# Side-chain replacements in a minibinder against a DUF2383 domain-containing protein

The target, a DUF2383 domain-containing protein from Sphingomonas sp. Leaf17: MADHDHDISTLNGLIETTLDSVDGYTEAAKDAENARFVGLFNDRAAERRQVATTLQQEVRSLGGTPDDDGTVLAGAHRIFLNLKAAVTGRDDKAIVNEVERGEDHIKAKFEKALADTDLTPATRQAIQDAYTSVKQGHDQMRDIKHSMEA

The starting design, a helical minibinder of 92 residues: SNANRRRIERLLRELAEAAAKLMEQDLDENELKYFFSGAIDLVRTIRAEGERRVAKKVAPILKRVAEVNIRRGKVIPELLELLKLIREVEAQ

Computed backbone of the complex, before any changes:
């Protein structure tokens, strides 16, 4: 019957989390004070939008309907950041910390999907290709966060 | 400022709404770690700024999310850390 259902469900979970990442970077760019961080966050939002679009196309090629919305969970983190800003004022370090926390989350989601032995080879390859970009962004934010802790 | 107080009140209502929706979702361990680690950082930040009243308003909202997940048998270290922090807030 529909032997693509598992692949589609897995891809849609990653799409959802990737769209959260787009929203997170977009909001971080609006909130950041340092122009270098504004540019970096906007560039990463565009990269994550492209990842989401690629995964959505993969879902369509399998005959599925791609997700196009993020999660309540990521929305909660945006509220956390806004509450922190309301009590402390704007702080690029706090923004970077929250973004990096989200990057740990999306990286873990992709790694869990890649460990799934029930995916077809084509779907696994699409996820692997996207993961390369996701990991690069994660490592960049980790390095920035660590440089700000000195 | 009165504008900042209204902003905080709006954000608290938004947090309560998000928490209510999250309590209806069956979050996995990775998602719970993401939520509770952020919640811990939020409460610590508010307390460090001396915003006791805000901390007391945030705590019960976050506590309800923790309690639902305990009833589901989903007890992780970050959940327990948050509850410990909340008890400190409530004891103020």
């Amino acid at each position: 019957m529909a032997d693509h259902d598992h692949d589609i469900s897995t891809l849609n979970g990653l799409i959802e989390t990737t769209l959260d990442s787009v929203d997170g970077y977009t909001e971080a760019a609006k909130d950041a004070e340092n122009a270098r961080f504004v540019g970096l966050f906007n560039d990463r939002a565009a990269e994550r939008r492209q990842v989401a679009t690629t995964l959505q196309q993969e879902v369509r090629s399998l005959g599925g309907t791609p997700d196009d919305d993020g999660t309540v969970l990521a929305g909660a983190h945006r509220i956390f950041l806004n509450l922190k800003a309301a009590v402390t004022g704007r702080d690029d370090k706090a923004i970077v910390n929250e973004v990096e926390r989200g990057e740990d989350h999306i990286k873990a989601k992709f790694e869990k999907a890649l460990a799934d032995t029930d995916l077809t080879p084509a779907t696994r390859q699409a996820i692997q290709d996207a993961y390369t970009s996701v990991k690069q962004g994660h490592d960049q934010m980790r390095d920035i966060k660590h440089s700000m802790e000195a | 400022s009165n504008a900042n107080r209204r902003r905080i009140e709006r954000l608290l209502r938004e947090l309560a709404e998000a928490a209510a929706k999250l309590m209806e979702q069956d979050l996995d361990e990775n998602e719970l770690k993401y939520f509770f680690s952020g919640a811990i950082d939020l409460v610590r930040t508010i307390r460090a700024e001396g915003e006791r009243r805000v901390a007391k308003k945030v705590a019960p909202i976050l506590k309800r999310v923790a309690e639902v997940n305990i009833r589901r048998g989903k007890v992780i270290p970050e959940l327990l850390e948050l509850l410990k922090l909340i008890r400190e807030v409530e004891a103020q």

The site was a largely helical surface of the target. A hydrophobic strip ran from V72 and L73 through I79, F80 and L83 to A86 and V87, bordered by the polar and mostly basic residues H77, K84, E98, R101, H105, K109 and K112. The binder covered this surface mainly with its first two helices.

All complexes described here were computed models, and the binding outcomes were predictions drawn from them, not measurements. Each variant was built from the best design so far, called the reference, and compared with it.

## Helix 2 beside target F80 and K84

Once G38V was introduced, the predicted interaction weakened greatly. The binder's G38 had only grazed target H77, F80 and R101, whereas valine pressed against H77 and F80. Binder Q25 gained contact with target V72, but binder D28 lost its salt bridge to target K112, and binder E31 lost its packing against target H105 and K109. Glycine probably allowed a close approach between helices that a branched side chain disturbed. The starting design remained the reference.

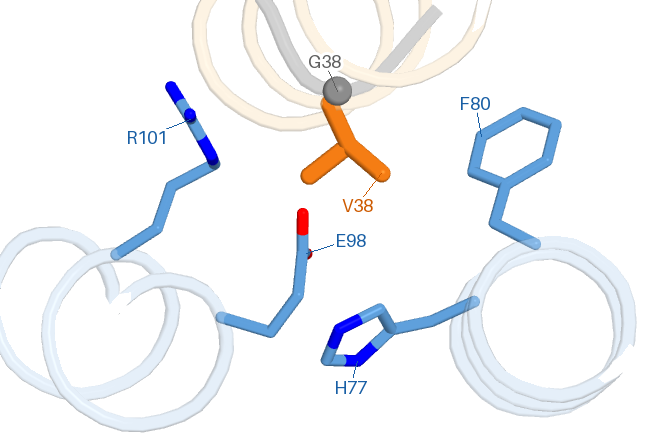
G38V is shown with target H77, F80, E98 and R101, with the old residue in gray, the new side chain in orange and the target's residues in blue. Throughout, dashed lines are the polar contacts of just the one model drawn; the text follows the consensus of the predictions, so the two can differ.

The next prediction indicated that T45E would make binding stronger. Both threonine and glutamate lay against target K84, and binder D41 gained packing against target R101. A negative charge plausibly suited this basic neighborhood, although E45 formed no salt bridge in this model. The replacement was carried forward into a new reference.

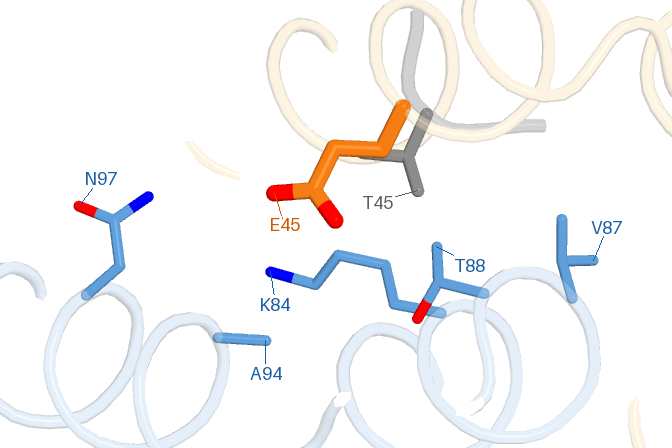
T45E is shown with target K84, V87, T88, A94 and N97.

## Helices 1 and 3 along the hydrophobic strip

Introducing I8V, E14D and L15M together left predicted binding about the same. In helix 1, V8 met target L83 where isoleucine had met A86. The shorter acid at position 14 still reached target I79, and methionine, like leucine, covered target I79 and F80. Each replacement preserved the character of its side chain, which may explain the tolerance. None was retained.

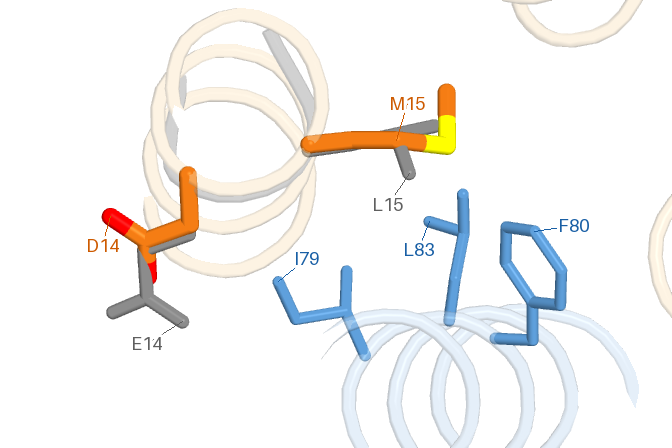
L15M and E14D are shown with target I79, F80 and L83.

When L62K was introduced into the reference, modelled binding was severely weakened. The leucine had reached from helix 3 to target F80, but lysine found no lasting partner on the target. Binder E51 also lost target V87, although binder L12 gained target L83. A charge was probably costly in this nonpolar setting and may have disturbed the packing of the binder's own helices. L62 was kept.

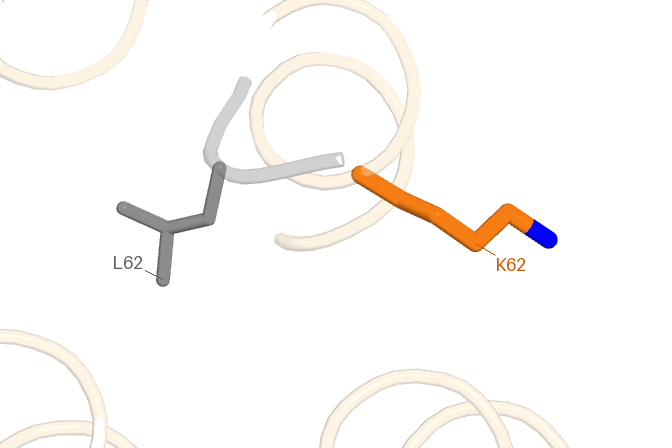
L62K is shown with the old binder laid onto the new pose and no target residue near enough to draw.

## The surface around target L73 and A76

E31D appeared to help binding in the model. Near the start of helix 2, glutamate had rested against target L73, H105 and K109 and formed a salt bridge with K109. Aspartate, shorter by one methylene group, kept the L73 contact and the salt bridge while exchanging the remaining packing for a hydrogen bond to H105. Since the charge was unchanged, the gain probably came from better placement of the carboxylate. D31 joined E45 in the reference.

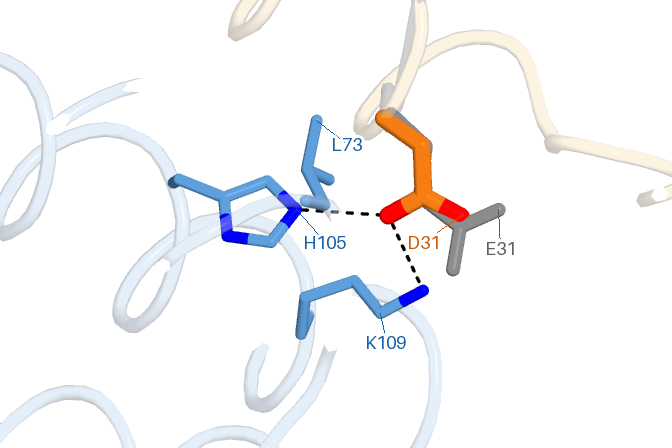
E31D is shown with target L73, H105 and K109.

Once I8L, K21Q and F35I were introduced, the computed interaction persisted at about the same strength. Binder L8 only brushed target L83, and Q21 kept the contact with target V72. In helix 2, F35 had covered target L73, A76 and F80, whereas isoleucine met L73 and H77.

The surrounding packing shifted as well. Binder L15 gained target L83 and binder A18 gained target A76, while binder L22 lost target V72 and L73 and binder L62 lost target F80. These gains and losses may have balanced. The reference was unchanged.

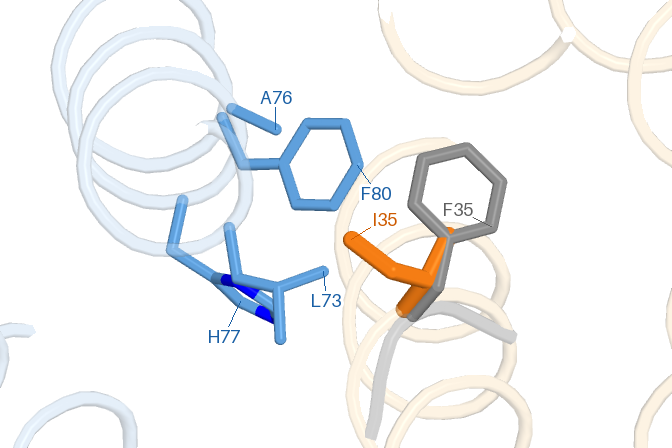
F35I is shown with target L73, A76, H77 and F80.

According to the prediction, Q25E, F35A and E45F together would make binding much weaker. Binder loop position 25 stayed at the margin of target V72, and F45 added target V87 and T88 to the existing K84 contact. Alanine at position 35, however, scarcely reached target L73, H77 and F80, and binder A39 and L62 both lost F80. A gap in the hydrophobic center was a likely cause, one that the bulkier isoleucine could have avoided, but this variant did not isolate F35A. It was set aside.

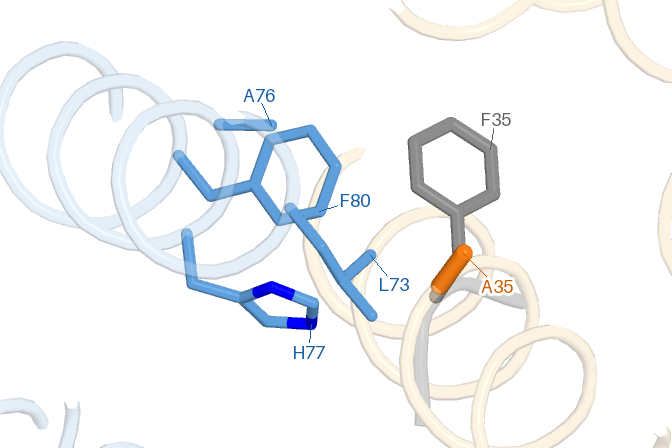
F35A is shown with target L73, A76, H77 and F80.

Introducing A18V left the expected binding essentially intact. Alanine in helix 1 had been just within reach of target V72, A76 and I79, and valine settled against A76 and I79. There seemed to be room for a larger side chain, but the added contact brought no clear benefit, and A18 stayed.

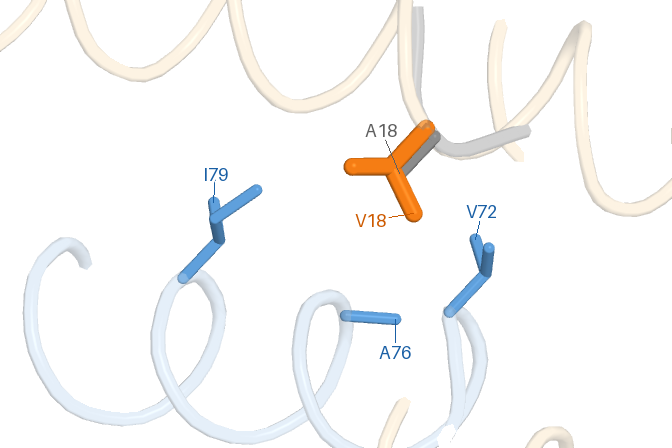
A18V is shown with target V72, A76 and I79.

## The start of helix 1 and the patch around target R101

When R6E was made in the reference, predicted binding was essentially unchanged. Neither residue at this helix 1 position made steady contact with the target, which probably explained why reversing the charge mattered so little. The replacement was not kept.

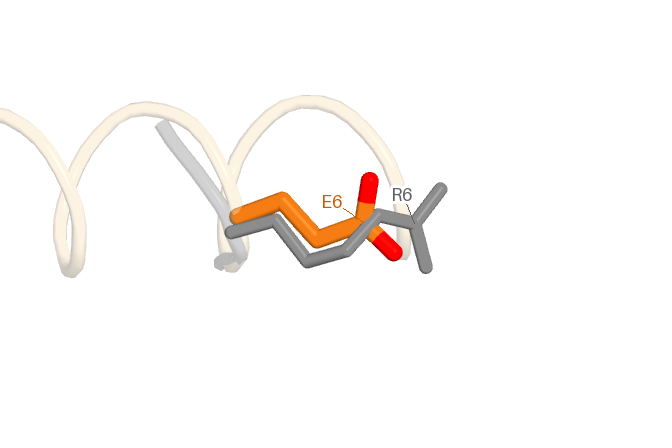
R6E is shown with no target residue near enough to draw.

The combination of I8G, D41A and E49Y seemed neutral for modelled binding. Binder position 8 lost its contact with target A86, and binder N4 lost its hydrogen bond to that residue's backbone. Y49 lay against target V87 and T88 as glutamate had. D41A removed salt bridges to target K84 and R101, but it also removed a like charge from beside target E98.

Meanwhile, binder E45 formed a salt bridge with target K84, and binder V54 reached target V87. Reduced repulsion and these new contacts may have offset the losses. The reference stayed as it was.

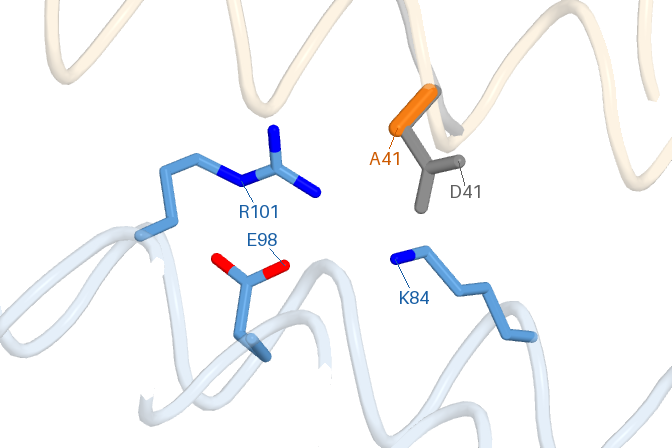
D41A is shown with target K84, E98 and R101.

Once Y34M was introduced, the predicted interaction weakened sharply. This helix 2 tyrosine had spanned target L73, H77, R101, G102 and H105, with a backbone hydrogen bond to H77. Methionine kept L73, H77 and H105 but lost R101, G102 and the hydrogen bond. Binder D41 also lost its packing against target R101, while binder I46 gained target V87. A narrow, flexible chain apparently could not fill the space occupied by the broad ring, and Y34 was retained.

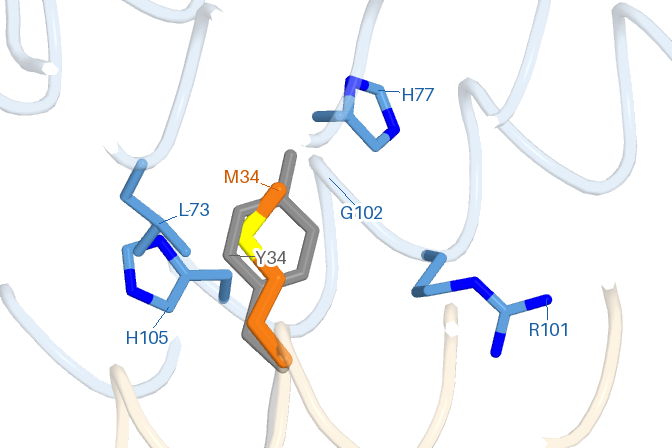
Y34M is shown with target L73, H77, R101, G102 and H105.

## The edges near target K112 and T88

The model suggested that N30I, E45Y and R72K together would make binding stronger. Binder N30, which had hydrogen-bonded to target H105 in the starting design, lay against target A108 in the reference. Isoleucine extended that contact to target K109 and K112, whose long side chains offer nonpolar surface below their charged tips.

Farther along helix 2, Y45 lay against target K84, T88 and A94 and hydrogen-bonded to T88 and D91. Binder position 72, in helix 3, made no steady target contact before or after, and binder A39 lost target F80. Either edge could have supplied the improvement. All three replacements entered the reference.

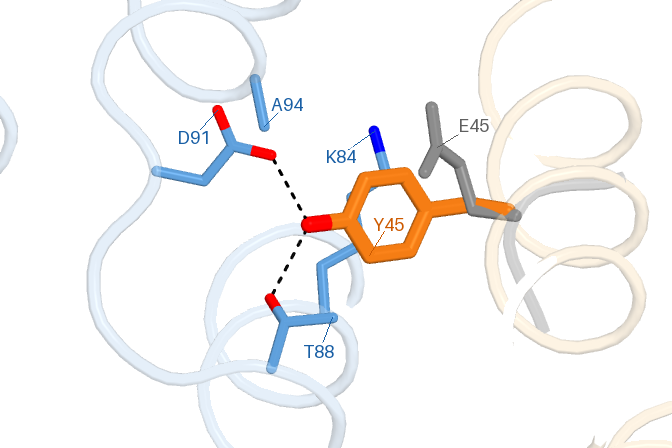
E45Y is shown with target K84, T88, D91 and A94.

Introducing Y45S left predicted binding much as it had been. Serine kept only the contact with target K84, and binder A39 regained target F80. The tyrosine's hydrogen bonds thus appeared dispensable, perhaps because water can satisfy such groups equally well at an edge. This pointed toward N30I as the source of the preceding gain, without proving it. Y45 remained in the reference.

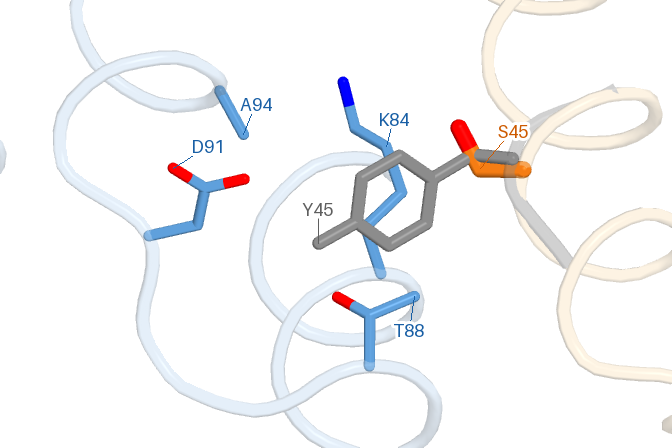
Y45S is shown with target K84, T88, D91 and A94.

When I30L was placed in the reference, computed binding hardly changed. Leucine met target A108, K109 and K112 just as isoleucine had, suggesting that this patch accepted an aliphatic side chain with either branching pattern. I30 was kept.

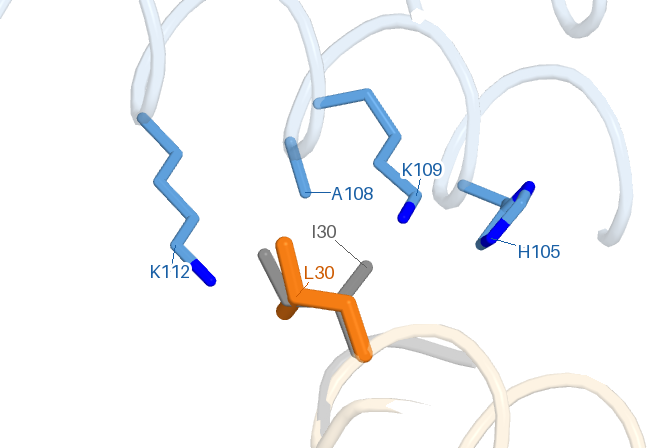
I30L is shown with target H105, A108, K109 and K112.

Together, D28Q, I30Y and E49S appeared to hurt binding in the prediction. In the binder loop before helix 2, neutral glutamine gave up the salt bridges from D28 to target K109 and K112. Binder Y30 kept target A108 and K112 but lost K109, and the short S49 hardly reached target V87 and T88. Contacts thinned at both edges, so the decline could not be assigned to one replacement. The variant was not carried forward.

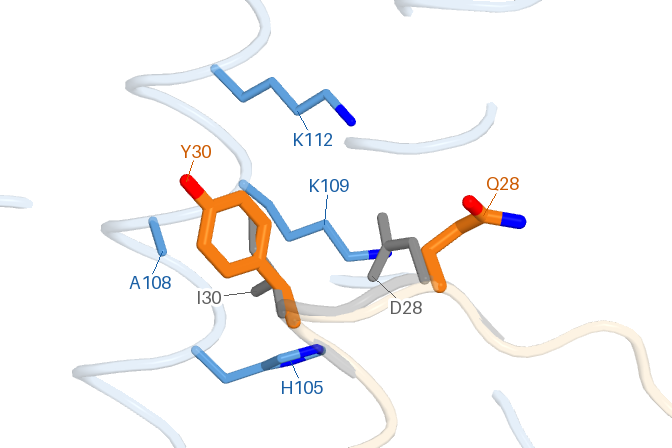
I30Y and D28Q are shown with target H105, A108, K109 and K112.

Once R7E, Y45T and V89I were introduced, the modelled interaction held at about the same strength. Binder position 7 lost target A86, and position 89 in helix 4 had no steady target contact in either form. T45, like serine, touched only target K84. Binder A39 regained target F80, while binder D41 and L42 lost packing against target R101 and K84, respectively. The result again suggested that position 45 did not need a ring. The reference was retained.

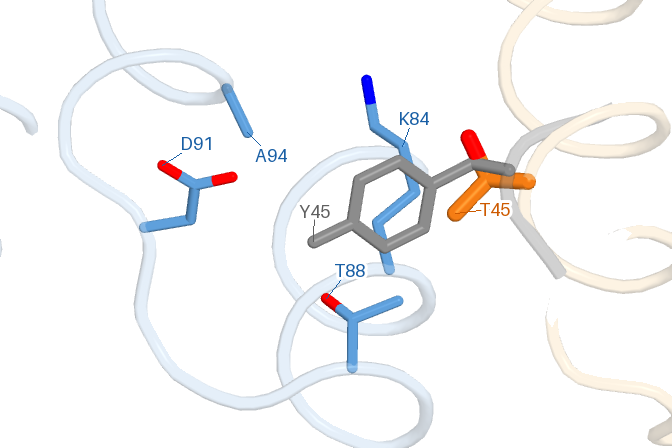
Y45T is shown with target K84, T88, D91 and A94.

## The interface as a whole

The best design differed from the start by N30I, E31D, T45Y (by way of glutamate) and R72K. Its predicted binding was far better than that of the starting design, and its interface was modelled with confidence.

Its sequence was: SNANRRRIERLLRELAEAAAKLMEQDLDEIDLKYFFSGAIDLVRYIRAEGERRVAKKVAPILKRVAEVNIRKGKVIPELLELLKLIREVEAQ

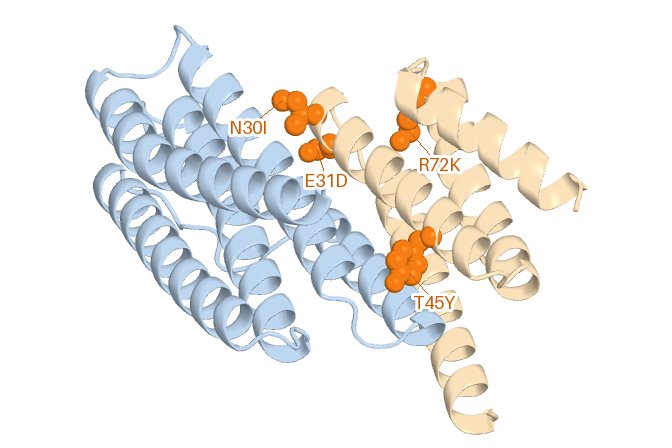
The final complex is shown with the target in pale blue, the binder in pale orange and the side chains that differ from the start as orange spheres.

The predictions favored a closely fitted center over target L73, H77 and F80. On the binder, this meant glycine at position 38, tyrosine at 34, nonpolar leucine at 62 and probably a bulky hydrophobic residue at 35. Beside target H105, K109 and K112, they favored aspartate over glutamate at binder position 31. On the less direct evidence of combined replacements, they also favored an acid at 28 and isoleucine or leucine at 30.

The tested positions of helix 1 were permissive, and binder position 45 accepted small polar residues as well as tyrosine in the final background. The changes to avoid were branched bulk at 38, loss of the ring at 34 and a positive charge at 62, and probably also truncation at 35 or the removal of contacts from both edges at once.